A tryptophan sits where a helix gives way to a short loop and a strand in our target, an Immunity protein 52 domain-containing protein from Archangiaceae. What should a nanobody place around it?

The target sequence is: MTTPVLVNVLKAMVLAWDPVFGVVASDELRWALRPERDPRGFAGWLTYVARARGDVPPLPPPVRAEQVEDKGSVMVLAPERLSASNPEHLALGRRVQEALDAKGLLRPVLS

The starting nanobody is: QVQLQESGGGLVQAGGSLRLSCAASERTSSIYSMGWFRQAPGREREFLAQIRWSDGSTYYAESVKDRTTISRDNAKNTVYLEMNNLNADDTGIYFCAALIARRGPFYVAREYWGQGTQVTVSS

Predicted starting complex, target first:
Amino acid sequence: MTTPVLVNVLKAMVLAWDPVFGVVASDELRWALRPERDPRGFAGWLTYVARARGDVPPLPPPVRAEQVEDKGSVMVLAPERLSASNPEHLALGRRVQEALDAKGLLRPVLS
Amino acid sequence: QVQLQESGGGLVQAGGSLRLSCAASERTSSIYSMGWFRQAPGREREFLAQIRWSDGSTYYAESVKDRTTISRDNAKNTVYLEMNNLNADDTGIYFCAALIARRGPFYVAREYWGQGTQVTVSS
Repeated sequence: MTTPVLVNVLKAMVLAWDPVFGVVASDELRWALRPERDPRGFAGWLTYVARARGDVPPLPPPVRAEQVEDKGSVMVLAPERLSASNPEHLALGRRVQEALDAKGLLRPVLS
Repeated sequence: QVQLQESGGGLVQAGGSLRLSCAASERTSSIYSMGWFRQAPGREREFLAQIRWSDGSTYYAESVKDRTTISRDNAKNTVYLEMNNLNADDTGIYFCAALIARRGPFYVAREYWGQGTQVTVSS
């Protein structure tokens, strides 16, 4: 499944189910970016945040943000799937995660 | 669609205890966590306690942790809140909330909220 197709499927899920958060990432990436004990969310390869949580800040290249009607934003961190074995992917994920954390967008759900 | 039904509210004397329950209509293993919030008149909604469904881990607001217990009945998709040594500041509407998560090609989560149950603490 290509990246544009995955993004469109995620958008369809957002429209149908109205989630507050969504992510596409391997387990290895999740573990690398956020310790198990940390209750905050993490920035995955595809990351969705509902508008009610706040506005998405400017993000570094190559990150693209796409709106899903008035529901929220889908962030595509790179055109290729992020891998925990790629140091550049990890660095990008950490930068995006820091930017989202600074705006409270990844605060624990139900808070 | 998940529906949450709170019960156990009402009038309680100062120094007493409350025990609330909340059942989720959904019987799937989709529940990620459930928790309790409250709202006093004219105030913002306040987090009280949350329990993670997978392992039963609990998290409490610092202001109430010494007198509050959250627990669950996993088979019934029900969460409970006990709070002791009540005072007038505990008066308010108590809300149950659930985080439902779906796994698949995507991980997505959605919040559901109950209608709330009134708790009034009298002297």

With residues numbered sequentially along each chain, not by an antibody scheme, that tryptophan is W17. The binder's CDR3 loop lies against it and its helix, pairs with the target strand running from V20 to V24, and reaches V109 and L110 in the target's tail. All structures and outcomes here are computed rather than measured, with each effect drawn from comparing predicted interfaces. Each variant is made from the best design so far, the parent.

What does V108Y do in the binder's CDR3? It ranks worse. The parent's valine rests against target M13, W17 and G22, whereas the tyrosine variant cannot be placed reliably. A large ring may not fit between helix and strand, but there are no trustworthy new contacts to confirm that.

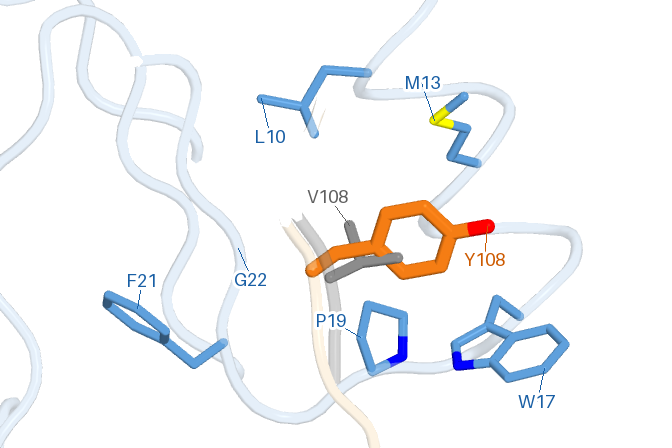
V108Y near target M13, W17 and G22, with the old side chain gray, the new one orange and target residues blue. The close-ups each come from a single predicted structure, whose polar contacts are dashed; the text follows the consensus of the predictions, so the two can differ.

How about V108L at the same position? Predicted affinity rises, and this variant becomes the parent. Leucine keeps target M13 and W17 and trades G22 for P19, suggesting that a slightly longer aliphatic chain fits this hydrophobic patch better. The gain comes even though binder A97, I100 and E111 lose touch with target L110, W17 and V109, respectively.

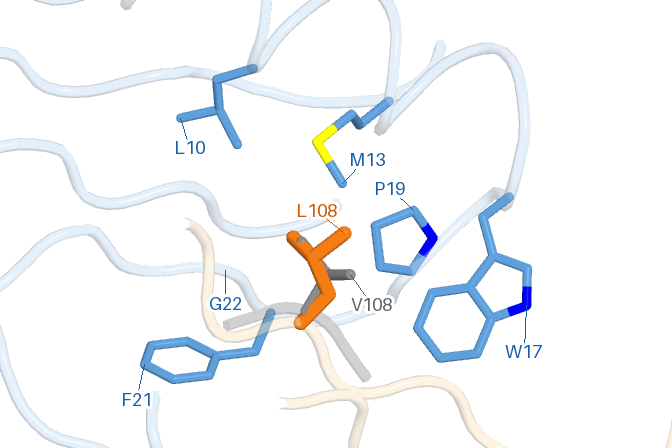
V108L among target M13, W17, P19 and G22.

What happens with R110F, further along CDR3? Predicted affinity falls sharply. The arginine lies against target W17 and hydrogen-bonds to its backbone. Phenylalanine's side chain cannot donate that bond, a plausible reason for the loss, although the variant has no dependable modelled position to inspect.

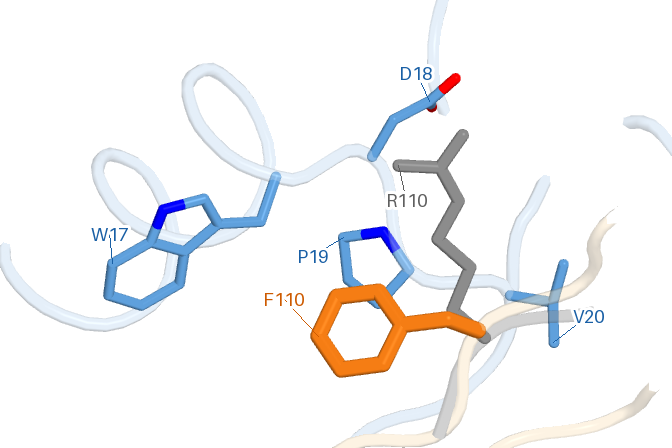
R110F beside target W17, D18, P19 and V20.

And Y59G, over in the binder's CDR2? The variant ranks worse. Tyrosine hydrogen-bonds to the backbone of target R37 and leans on P39, while glycine makes no lasting contact. Binder Y107 also stops packing against target V23. The tyrosine probably gives the nanobody a useful foothold on this target loop.

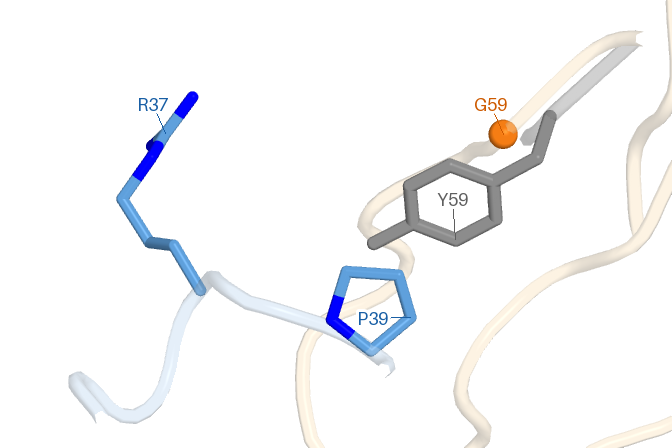
Y59G with target R37 and P39.

Back in CDR3, how does F106N fare? It ranks far worse. The parent's ring nestles among target V9, L10, M13 and V24, and with asparagine no reliable arrangement emerges. A small polar amide is presumably a poor cover for so greasy a surface.

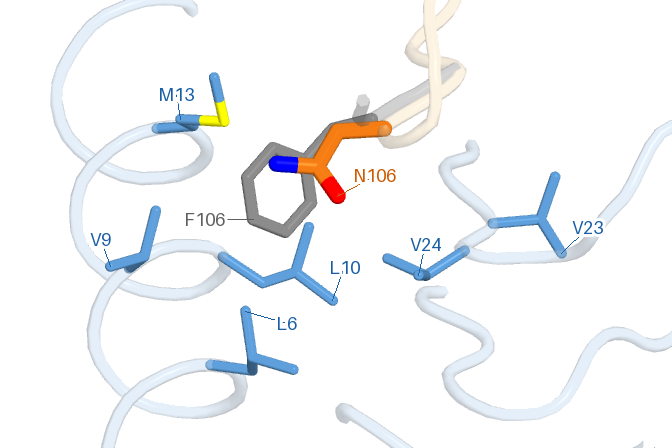
F106N facing target V9, L10, M13 and V24.

Does R52K in CDR2 make a difference? The ranking stays about level, and the parent stands. Arginine hydrogen-bonds to the backbone of target E36 and R37, whereas lysine only grazes E36. Those bonds seem to add little, perhaps because water can satisfy the same groups.

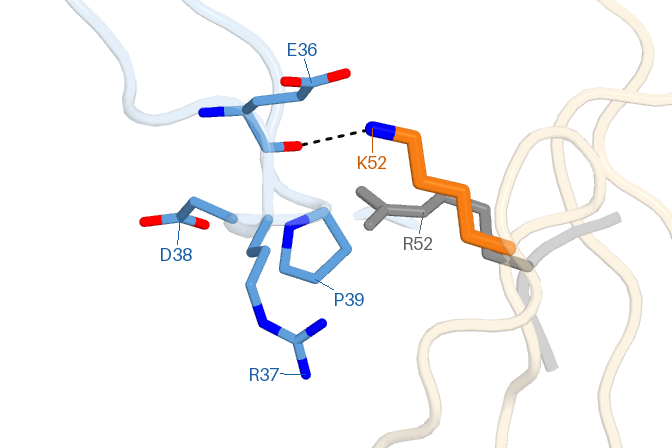
R52K along the target stretch from E36 to P39.

What of Q50M, also in CDR2? Predicted affinity is essentially unchanged, so glutamine stays. Methionine keeps the contact with target V109 and adds P108. A nonpolar chain looks well suited to those neighbours, yet an added contact need not make a better design.

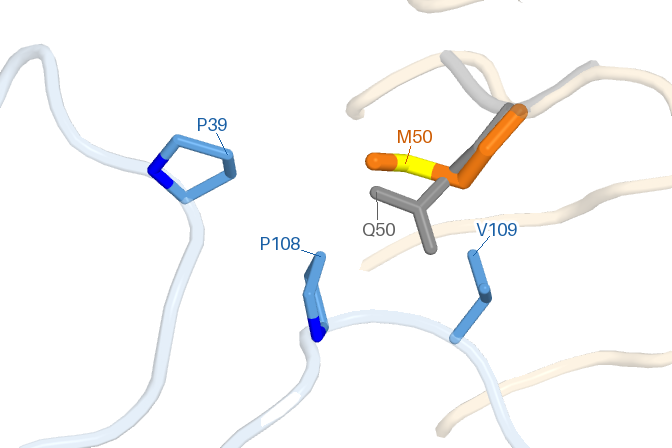
Q50M near target P39, P108 and V109.

Suppose Y32F removes a hydroxyl from CDR1: what follows? The variant ranks about the same and is set aside. Tyrosine only brushes target D38 and P39, and phenylalanine holds no consistent contact. Binder framework residue F37 also loses target S111, apparently at little cost.

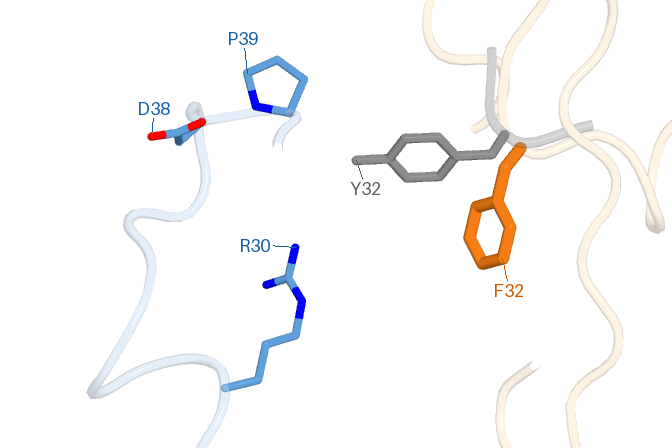
Y32F with target R30, D38 and P39.

How does R110Y in CDR3 compare with the parent? It ranks far worse. The variant cannot be positioned with confidence, so nothing visibly replaces arginine's packing and backbone hydrogen bond at target W17. Tyrosine has a donor, but its rigid ring may be unable to put it where the flexible arginine does.

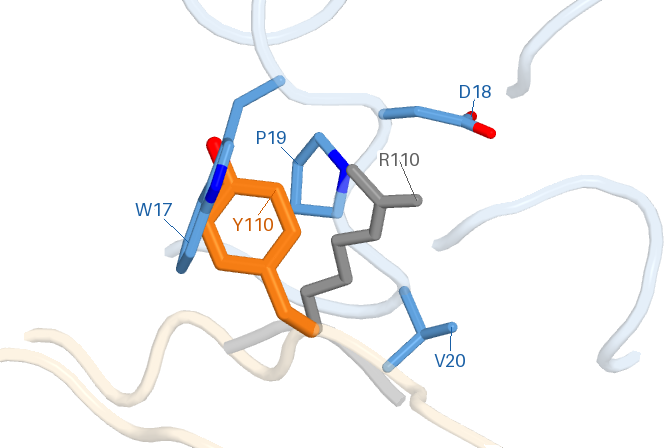
R110Y laid onto the parent's pose, beside target W17, D18, P19 and V20.

What comes of enlarging a CDR3 ring with F106W? Predicted affinity falls. Tryptophan retains target V9, M13 and V24 but exchanges L10 for L6. Elsewhere, binder Y59 swaps target P39 for V109, and binder R110 picks up D18 and P19. These shifts suggest that the bigger ring is accommodated only by nudging the nanobody into a less favorable fit.

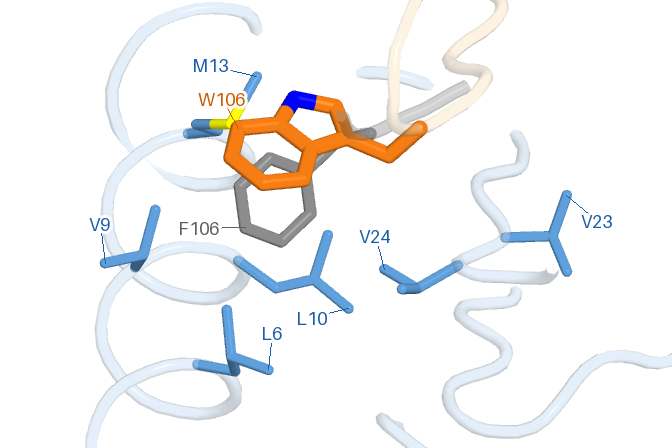
F106W among target L6, V9, L10, M13 and V24.

Next door in the binder, what does P105L bring? It leaves the ranking much as it was and is not kept. Proline skims target V24, while leucine settles against L6, and binder A97 regains target L110. Extra hydrophobic contact at this edge of the site seems to count for little.

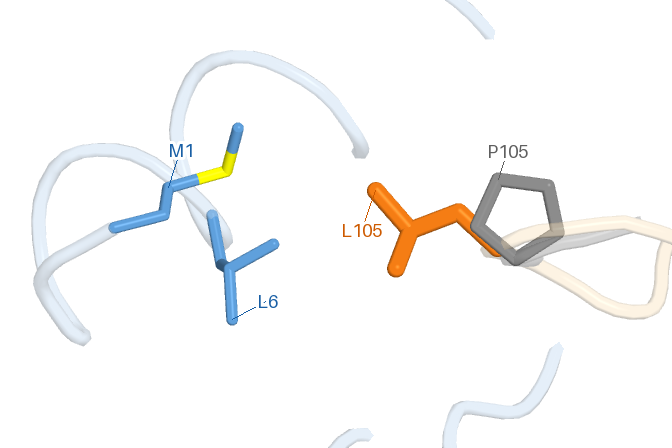
P105L near target M1 and L6.

What if L99K puts a charge near the start of CDR3? Predicted affinity holds about steady, and the parent is retained. Leucine has only glancing contact with target V20 and P108, whereas lysine lies along V109 and L110, presumably using its hydrocarbon stem. Binder I100 recovers target W17, and binder E111 trades V20 for V109, with no evident net benefit.

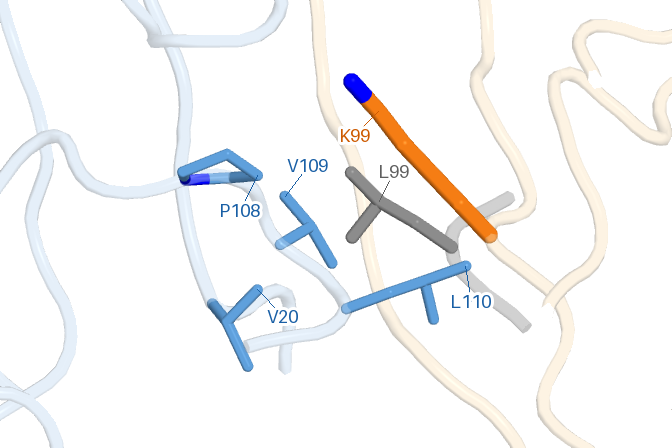
L99K with target V20, P108, V109 and L110.

Where does A109L in CDR3 land? It ranks better, joining V108L in the new parent. Alanine's backbone hydrogen-bonds to the backbone of target V20 and F21. Leucine preserves that pairing and adds side-chain packing against F21, so the likely gain is hydrophobic contact on top of an intact strand pairing.

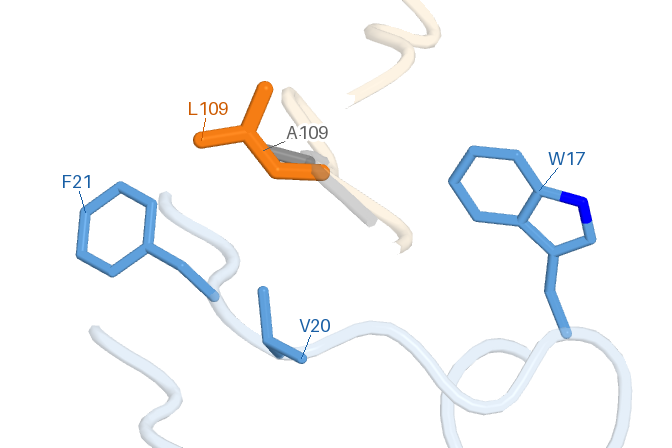
A109L beside target W17, V20 and F21.

On this parent, what is the effect of R110V? Predicted affinity drops. Valine touches target P19 but gives up both the packing and the hydrogen bond at W17. Taken with the two aromatic variants, this suggests that the position needs arginine's combination of reach and hydrogen-bond donors.

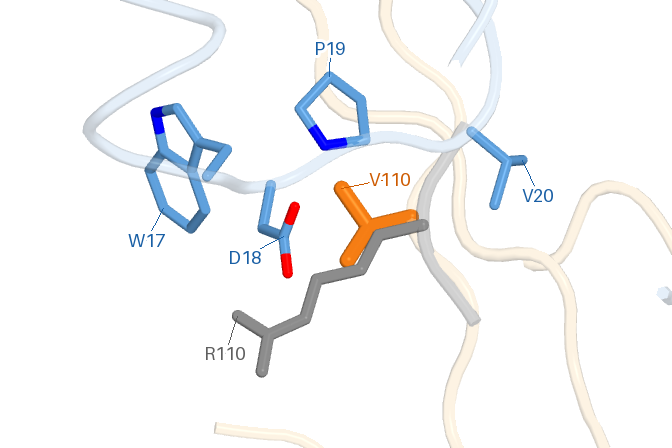
R110V next to target W17, D18, P19 and V20.

How does the neighbouring CDR3 mutation E111F turn out? The variant ranks worse. Glutamate rests on target V20, and phenylalanine adds V109 and L110, while binder Y32 loses a hydrogen bond that it makes in this parent to the backbone of target P39. The local contacts look richer and do not explain the decline.

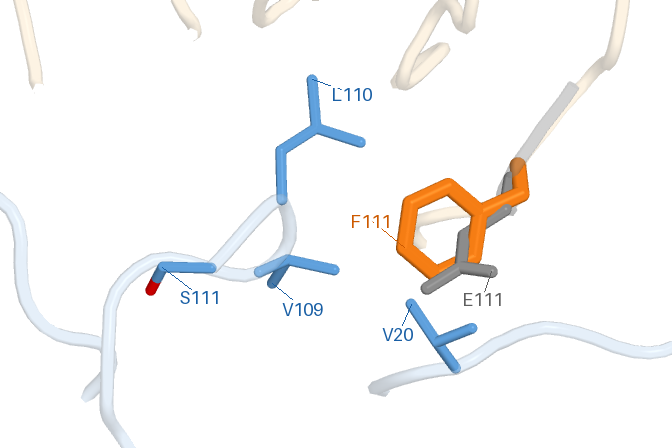
E111F with target V20, V109, L110 and S111.

Does trimming a CDR3 side chain with I100V matter? There is no appreciable change in rank, and isoleucine stays. Either residue makes only faint contact with target W17 here, so the missing methyl group probably has little to contribute.

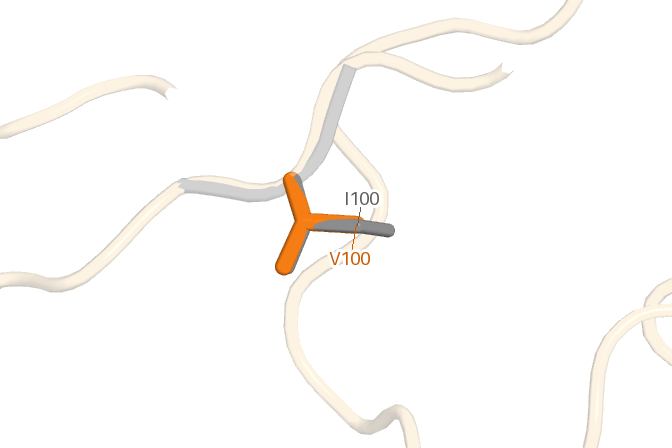
I100V, with no target residue close enough to be drawn.

And what does trimming its neighbour with L99V do? Predicted affinity rises greatly, and the mutation is carried forward. Leucine in this parent touches target L110, while valine meets both V109 and L110. Around it, binder Q50 gains a hydrogen bond to the backbone of target V109, framework W113 reaches target L110, and I100 settles on W17, although Y32 loses its bond to P39. Lysine reached the same tail residues without benefit in an earlier parent, so touching them is unlikely to be enough. The compact valine may let the tail sit closer to the nanobody.

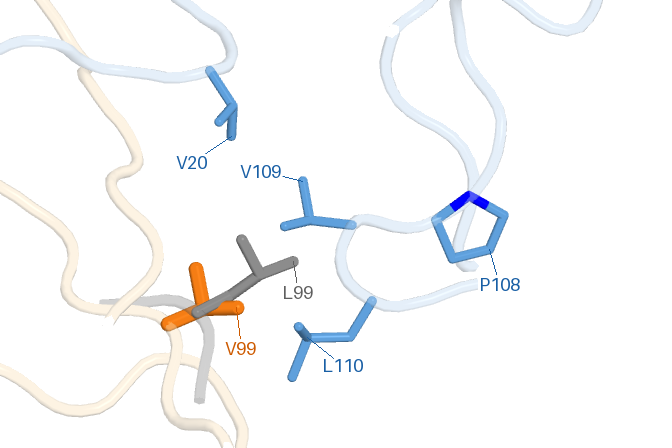
L99V among target V20, P108, V109 and L110.

What happens when L108I moves a branch point in CDR3? The variant ranks far worse. Isoleucine keeps target M13 and W17 but contacts G22 in place of P19, just as the original valine does. Both branch next to the backbone, so the preference for leucine appears to be a matter of shape, since its size matches isoleucine's.

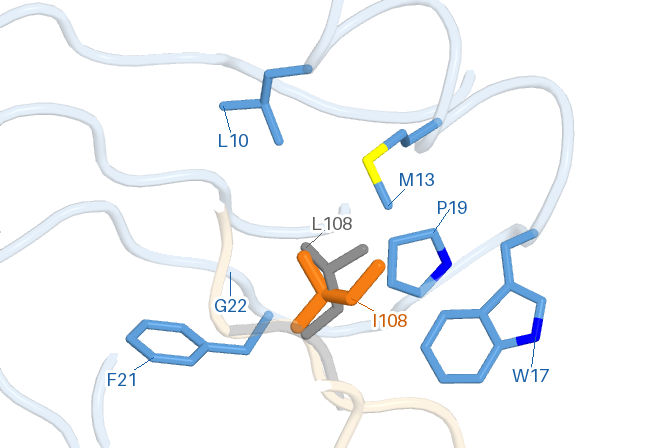
L108I near target M13, W17, P19 and G22.

The best design overall is therefore L99V+V108L+A109L, which ranks far better than the start and has a confidently predicted interface.

Its sequence is: QVQLQESGGGLVQAGGSLRLSCAASERTSSIYSMGWFRQAPGREREFLAQIRWSDGSTYYAESVKDRTTISRDNAKNTVYLEMNNLNADDTGIYFCAAVIARRGPFYLLREYWGQGTQVTVSS

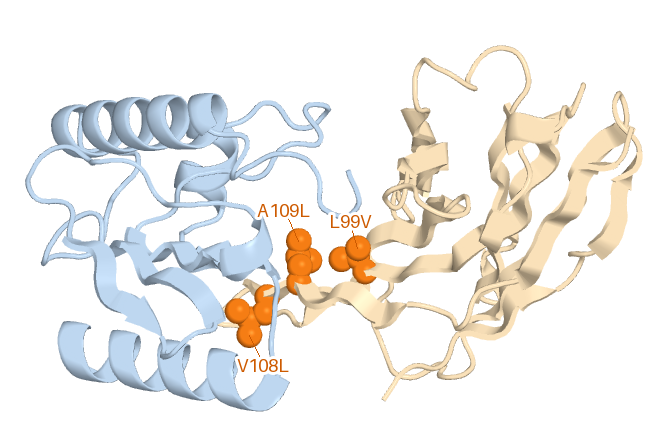
The whole final complex, with the target pale blue, the binder pale orange and the side chains of L99V+V108L+A109L as orange spheres.

So what does this target want from a binder? Along its helix and strand, the predictions favor a CDR3 with closely fitted hydrophobic side chains. That means phenylalanine at binder 106, covering target L6, V9, L10, M13 and V24, and leucine at 108, against M13, W17 and P19. Binder positions 107 and 109 pair with the strand through their backbones, and leucine is preferred to alanine at 109, though its packing on F21 does not persist in the final model. Arginine is favored at binder 110, where it both lies against W17 and bonds to its backbone.

At the target's tail, the predictions favor a compact valine at binder 99, with F37, Q50, A97 and W113 also gathered around target L110. They also favor keeping glutamate at binder 111, and tyrosine at 59 beside target P39. The mutations tried at binder 32, 50, 52, 100 and 105 make little difference. The changes to avoid are asparagine or tryptophan at 106, tyrosine or a chain branched next to the backbone at 108, an aromatic ring or valine at 110, phenylalanine at 111 and glycine at 59. Throughout, predicted affinity seems to depend more on how a side chain fits than on how much of the target it touches.